The target is a STAS domain-containing protein from Hymenobacter.

Target sequence: MPAQTLTIQFGGPPTNQGISVRGTCTTAEEAQCLQEALAKAIARGSDTLWVDCQQLRSVSYVGQQAIFQAEQQARLAHLIIYWCGMSSALIQELSATGLYLLLRSLPATRYQGPESVRQGRATVFEC

Starting minibinder sequence: SMEKELAKLKRAKKATKRKLAKSKGPGDSEALKAKISLQKDMIKFLEEEIKESKKKIALAALLN

Modelled complex:
């Protein structure tokens, strides 16, 4: 399978925001992009952030750091992040470092964020 | 329990530090340093959570 560039899309009102993360989060630049996208959504939101992970293939250690930082920021803001549709391979990767235990993971069918984000018809986050 | 997970993370971090000490080349070292940084942050988080949990339990016992 060819490696895919990291693509992040976002949308929805502050009360029902969504982010989709597609491809591979490998480099420090990609991890920073992921961190910024999540941070902006958390700062804007009120209660929940829905993250569609169906096409997220893998996340390097620096990318996992970005996920960890997002969870800490959400905790301080009293916002819940739902990570939806992670593959078994990704779950295994996040479990190997222990990060998976800190995440609220749901099946793809339980995603309740904007459908436009899940369908790839939302604003691309520019880094 | 959080204490068991914390012990696992500390052992895993020690193992990662040993790998870093034996690593050759900047590519391997950089990945291992990133893993250690993540492990450190997660350990710190769990230590804070355990501390706060113990405070809540102690307060609840006092208020009874």
């Amino acid at each position: 399978m060819p490696a895919q560039t990291l693509t992040i899309q976002f949308g929805g009102p502050p009360t029902n925001q969504g982010i989709s993360v597609r491809g591979t989060c490998t480099t420090a630049e990609e991890a920073q992009c992921l961190q910024e996208a999540l941070a902006k959504a958390i700062a804007r939101g009120s209660d929940t952030l829905w993250v569609d992970c169906q096409q997220l293939r893998s996340v390097s250690y620096v990318g996992q750091q970005a996920i960890f930082q997002a969870e800490q920021q959400a905790r301080l803001a009293h916002l819940i992040i739902y990570w939806c549709g992670m593959s078994s391979a990704l779950i295994q990767e996040l479990s190997a470092t222990g990060l998976y235990l800190l995440l609220r993971s749901l099946p793809a069918t339980r995603y309740q964020g904007p459908e436009s984000v899940r369908q790839g018809r939302a604003t691309v986050f520019e880094c | 329990s959080m204490e068991k997970e914390l012990a696992k993370l500390k052992r895993a971090k020690k193992a990662t530090k040993r790998k870093l000490a034996k690593s050759k080349g900047p590519g391997d070292s950089e990945a291992l340093k990133a893993k250690i940084s993540l492990q450190k942050d997660m350990i710190k988080f769990l230590e804070e959570e355990i501390k706060e949990s113990k405070k809540k339990i102690a307060l609840a016992a006092l208020l009874n």

All structures and changes in binding described here are computed, not measured.

## Design 1

The predicted binding call for D41→N/F45→W/A61→P is a large loss. On the binder's second helix, F45 lies against target F68, Q72, R75 and L102, whereas the bulkier W45 keeps only L102. N41 loses the hydrogen bond that D41 makes to target Q65. Binder P61 lies outside the interface, though proline can disrupt a helix.

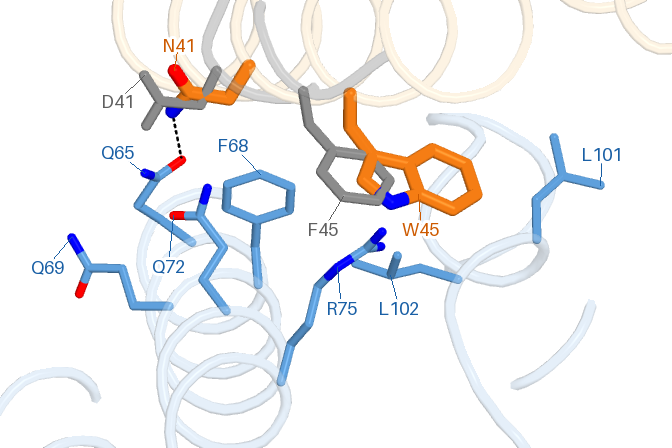
F45→W and D41→N near target Q65, F68 and L102, with old side chains gray, new ones orange and target residues blue. Each close-up shows one of several predicted models, with close polar atoms joined by dashes; the text follows the consensus of the predictions, so the two can differ.

## Design 2

The computed outcome of A34→E/D41→N/F45→W for target engagement is a loss. The longer E34 turns a glancing contact with target Y61 and V62 into a fuller one, and N41 retains the bond to Q65. W45 misses target Q72, but these small shifts do not clearly explain the result.

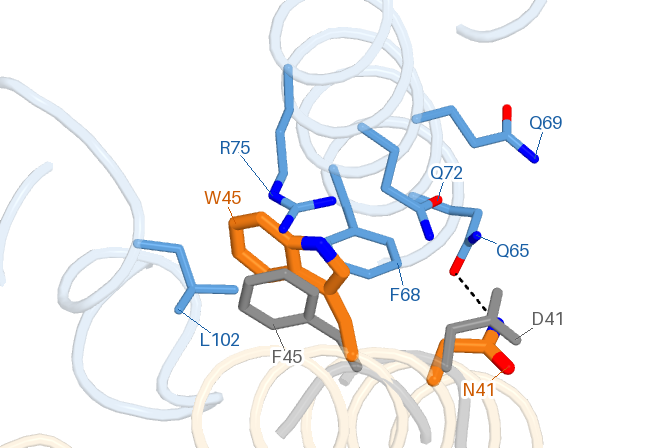
F45→W and D41→N near target Q65, F68 and Q72.

## Design 3

The S29→T/D41→N/K56→R variant is expected to bind on par with the parent sequence. Binder positions 29 and 56 make no lasting target contact. N41 stays against target F68 without bonding to Q65, suggesting that this bond is dispensable.

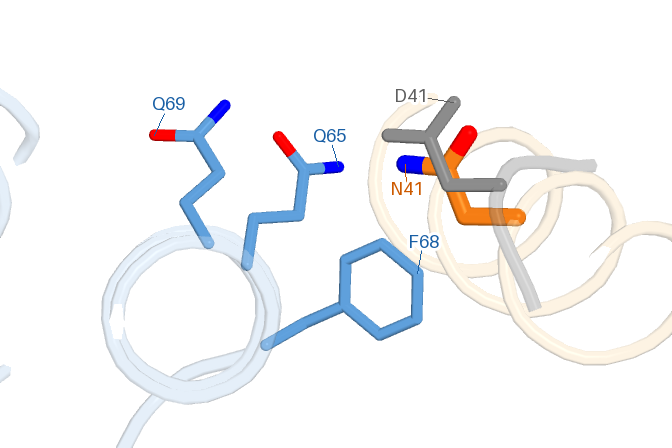
D41→N beside target Q65 and F68.

## Design 4

The modelled call for L9→I/A31→Q/F45→I is no change in binding. The smaller I45 reaches only target F68, and I9, on the first helix, merely grazes the target. However, Q31 and the binder's K35 gain hydrogen bonds to target Y61, which may offset the lost aromatic surface.

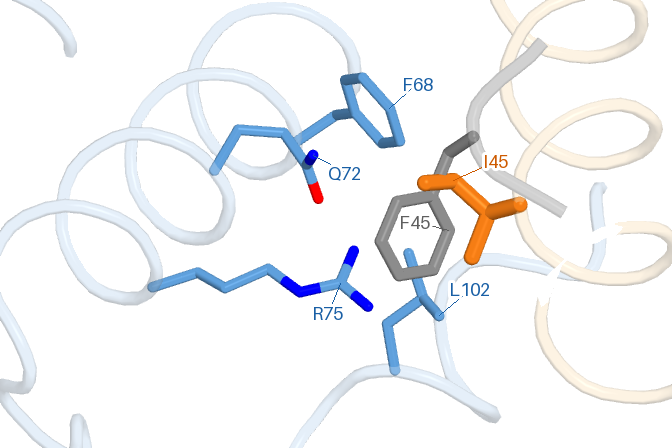
F45→I among target F68, Q72, R75 and L102.

## Design 5

For L38→Q/D41→I/F45→L, the predicted outcome is a large loss of engagement, with no reliable bound structure. In the parent sequence, L38 nestles against target Q64, Q65 and T97. Glutamine makes that position polar, isoleucine cannot reproduce D41's hydrogen bond, and leucine covers less surface than F45. Any of these could contribute.

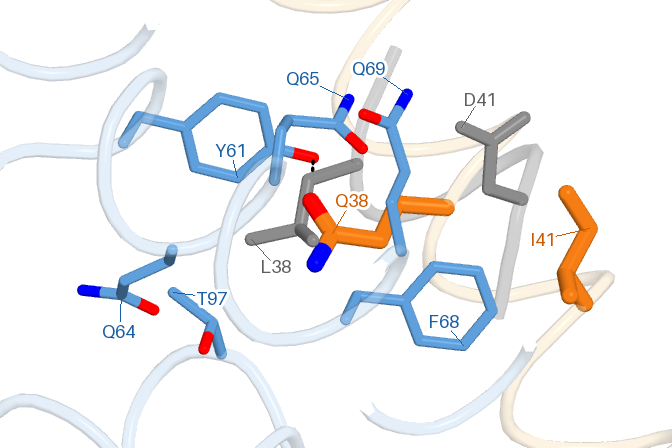
L38→Q and D41→I near target Q64, Q65, F68 and T97.

## Design 6

The K44→A/F45→W/E49→Q variant is expected to bind more weakly than the parent sequence. Neutral Q49 cannot form E49's salt bridge with target R75, and W45 retains F68 and Q72 but loses R75 and L102. Binder position 44 stays clear of the target, so the loosened contacts around R75 are a plausible cause.

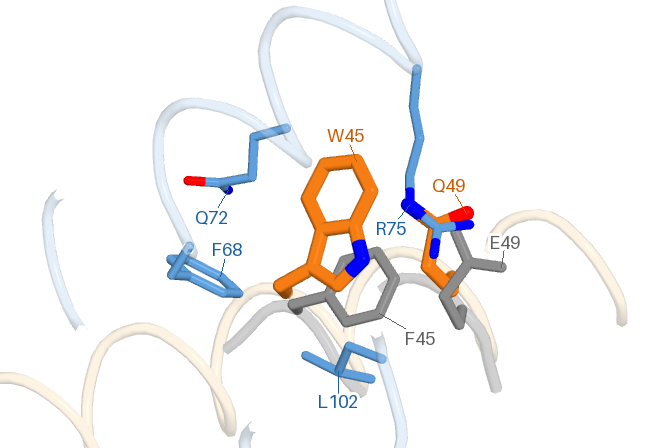
F45→W and E49→Q near target F68 and R75.

## Design 7

The computed binding call for L9→Y/K35→Q/F45→Y/E49→L is a large loss. The mutations enlarge binder position 9, replace the lysine beside target Y61, add a hydroxyl near F68 and remove the charge paired with R75. The complex cannot be modelled with confidence, so their effects remain unresolved.

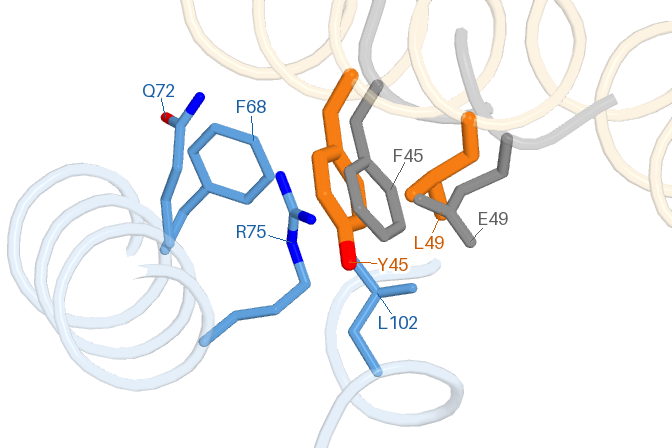
F45→Y and E49→L near target F68 and R75.

## Design 8

The predicted outcome of K35→R/D41→Q/M42→F/F45→L is a large loss of engagement, and no dependable binding mode emerges. The binder's flexible M42 fits among target F68, T97, G98, L99 and L102. A rigid ring may suit this largely hydrophobic patch poorly, although the other mutations also alter contacting residues.

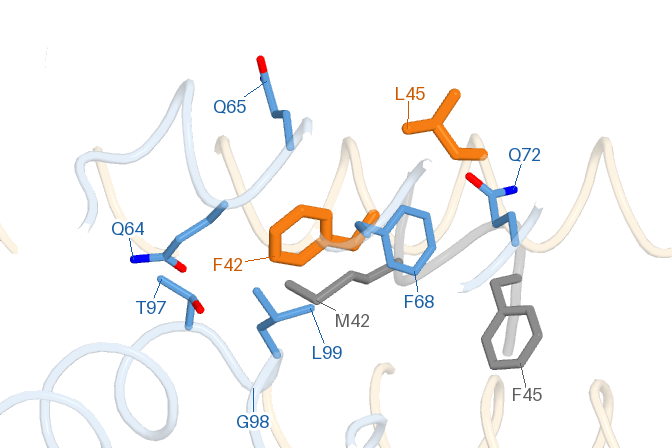
M42→F and F45→L near target F68, T97, G98 and L99.

## Design 9

The S37→H/L38→Q/D41→H/E49→Q variant is predicted to bind far more weakly than the parent sequence. Histidines replace smaller residues near target Q65, and the charge facing R75 disappears. As in design 5, glutamine replaces binder L38 and the model finds no convincing placement, hinting that glutamine is a poor fit there.

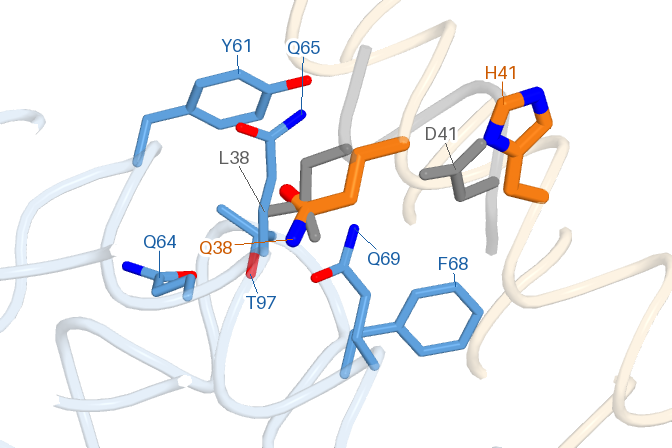
L38→Q and D41→H near target Q64, Q65 and F68.

## Design 10

The modelled binding call for K4→E/E49→Q/K56→R is a large loss. Binder positions 4 and 56 lie away from the target, while Q49 touches target R75 without a salt bridge. Losing that charge pair may matter in this parent sequence, but the contacts scarcely explain so large a drop.

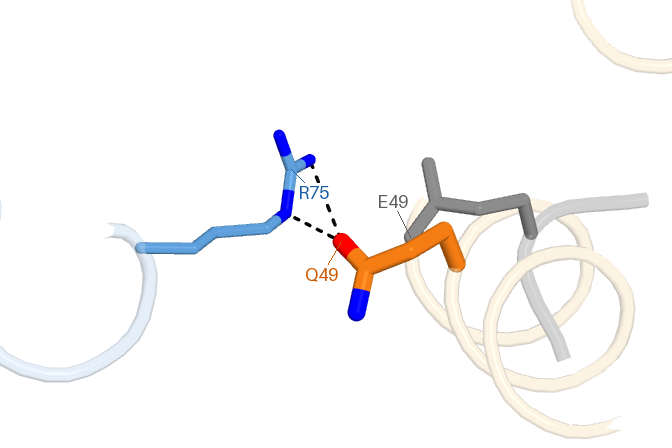
E49→Q beside target R75.

## Design 11

For A31→G/K35→L/L38→M/M42→L, the computed outcome is a loss of engagement. G31 only brushes the target, L35 adds target T97, and M38 trades Q65 for F68 and L99. The branched L42 keeps just G98 and L102, while binder F45 loses target F68 and Q72. Poorer central packing may outweigh the new contacts.

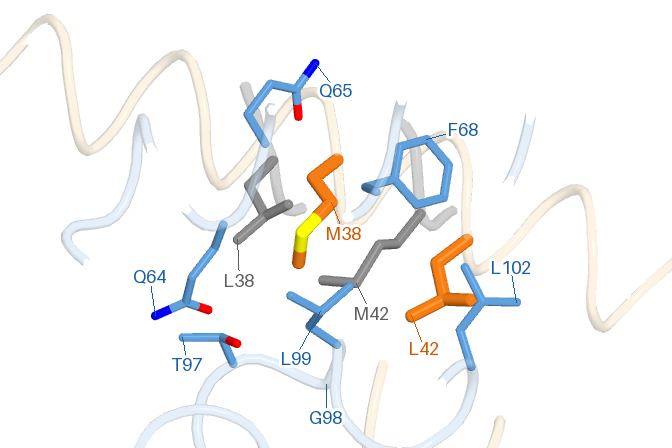
L38→M and M42→L among target F68, T97, G98, L99 and L102.

## Design 12

The K35→E/L38→I/F45→M variant is expected to bind much more weakly than the parent sequence, and its docking is uncertain. The mutations reverse the charge beside target Y61, introduce β-branching near Q65 and remove the ring against F68. Their combined cost cannot be divided among them.

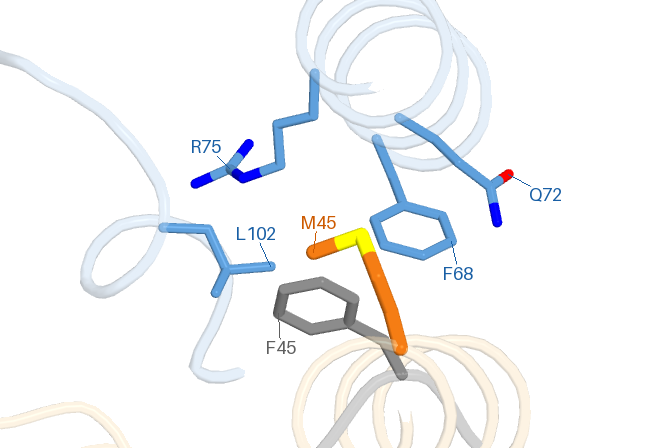
F45→M among target F68, Q72, R75 and L102.

## Design 13

The predicted binding call for L9→F/A34→T/K35→E/E49→D is a large loss, again without a trustworthy complex. F9 adds bulk near target T97, T34 and E35 change the surface facing Y61, and the shorter D49 may not reach R75. The charge reversal shared with design 12 is suspect but never tested alone.

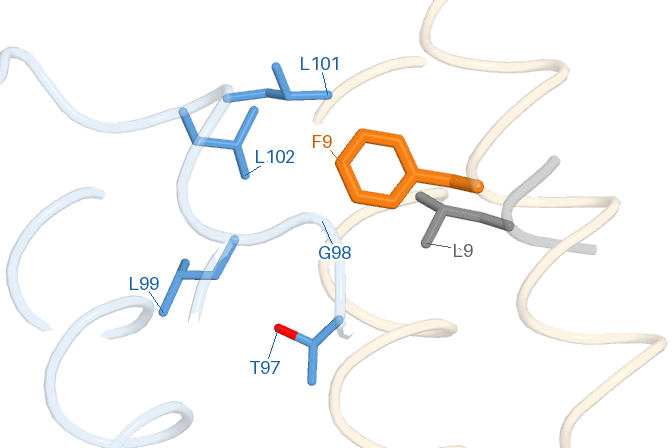
L9→F near target T97, G98 and L101.

## Design 14

The computed outcome of E5→D/A34→E/F45→W for target engagement is an improvement. W45 spans target F68, Q72, R75 and L102, as phenylalanine does, while E34 rests against Y61. D5 keeps target L101, and binder K8 and L9 now join it, with L9 also meeting G98.

This design differs from design 2 only in having D5 and retaining D41, so tryptophan evidently does not guarantee a gain. Closer engagement of the first helix may contribute. All three mutations enter the parent sequence.

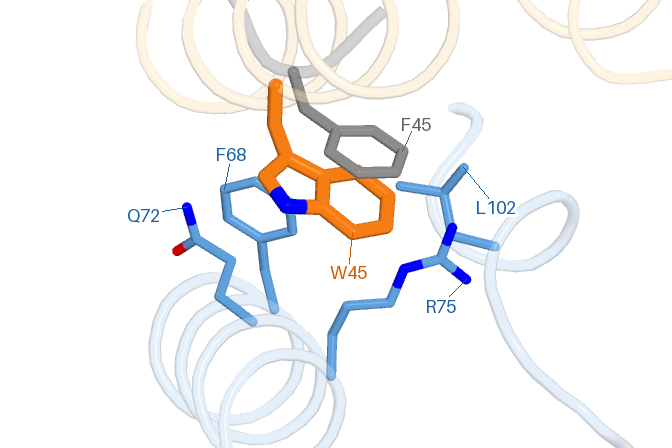
F45→W among target F68, Q72, R75 and L102.

## Design 15

The D5→E/K8→L/L9→H/W45→N variant is predicted to bind far more weakly than the new parent sequence, with no credible bound arrangement. The first three mutations rework the residues around target L101. The small, polar N45 is also unlikely to replace tryptophan's broad contact with target F68 and L102.

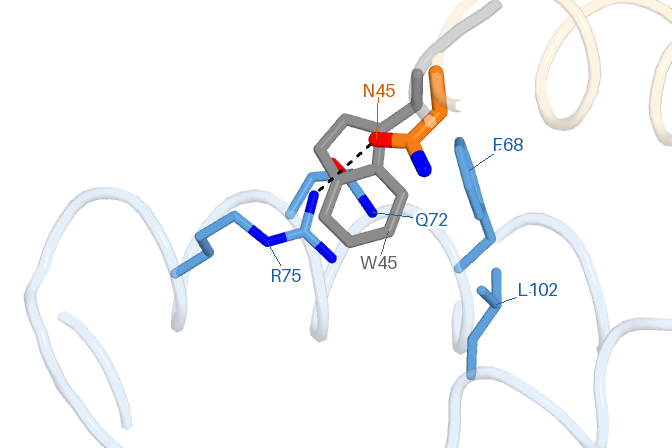
W45→N among target F68, Q72, R75 and L102.

## Design 16

The modelled binding call for S29→I/D41→N/E49→Q/K56→R is a gain. N41 preserves the hydrogen bond to target Q65 and the contact with F68, whereas Q49 lets go of R75. I29 and R56 make no persistent target contact. These contacts do not explain the gain, but they suggest that the salt bridge is dispensable in this background. All four mutations are carried forward.

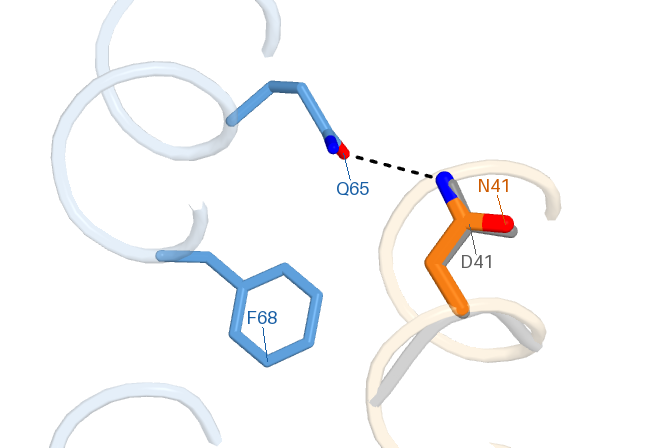
D41→N beside target Q65 and F68.

## Design 17

For K4→E/A7→P/L63→P, the predicted outcome is no change in engagement. None of these binder positions holds the target before or after mutation. Both prolines fall near the chain ends, where helix disruption may be easier to tolerate. The parent sequence stays unchanged.

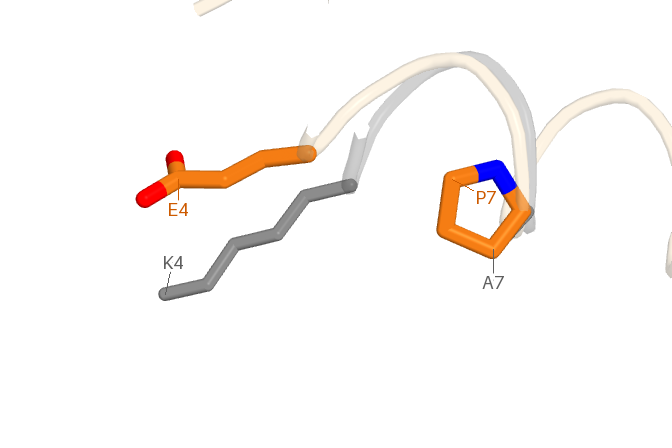
K4→E and A7→P, with no target residue close enough to be drawn.

## Design 18

The K8→W/K35→M/L38→T variant is expected to bind on par with the parent sequence. W8 keeps target L101 and adds a hydrogen bond to the S95 backbone, while M35 adds Q64 to its contacts with Y61 and T97. The smaller T38 retains only Q65, and binder N41 loses its hydrogen bond. Gains and losses may cancel, and the mutations are not retained.

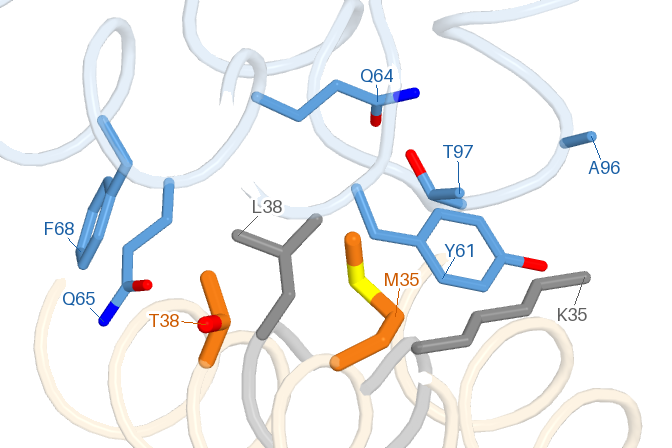
K35→M and L38→T near target Y61, Q64, Q65 and T97.

## The final design and its target

Design 16 has the best predicted binding overall, combining E5→D/S29→I/A34→E/D41→N/F45→W/E49→Q/K56→R.

Final sequence: SMEKDLAKLKRAKKATKRKLAKSKGPGDIEALKEKISLQKNMIKWLEEQIKESKKRIALAALLN

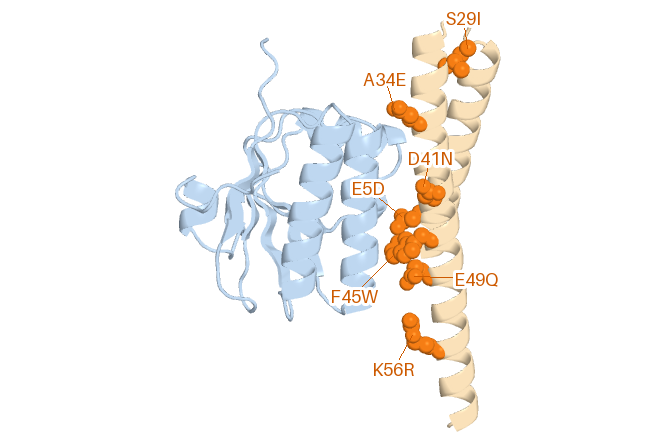
The final complex, with the target pale blue, the binder pale orange and side chains that differ from the start as orange spheres.

Because the mutations come in groups, preferences at single positions remain inferences. The predictions favor a hydrophobic center on the binder's second helix: leucine at 38 against target Q64, Q65 and T97, flexible methionine at 42 against F68, G98, L99 and L102, and a large aromatic at 45 spanning F68, Q72, R75 and L102. Smaller residues at 38 or 45 break even only alongside new contacts elsewhere.

Around this center, the models favor asparagine or aspartate at binder position 41 facing target Q65, long side chains at 34 and 35 against Y61, and Q39 bonded to the T97 backbone. On the first helix, D5, K8 and L9 cover target L101. The value of a salt bridge to target R75 appears to depend on the surrounding sequence.

The predictions argue against combinations that place glutamine at binder position 38, glutamate at 35, leucine or phenylalanine at 42, or a small polar residue at 45.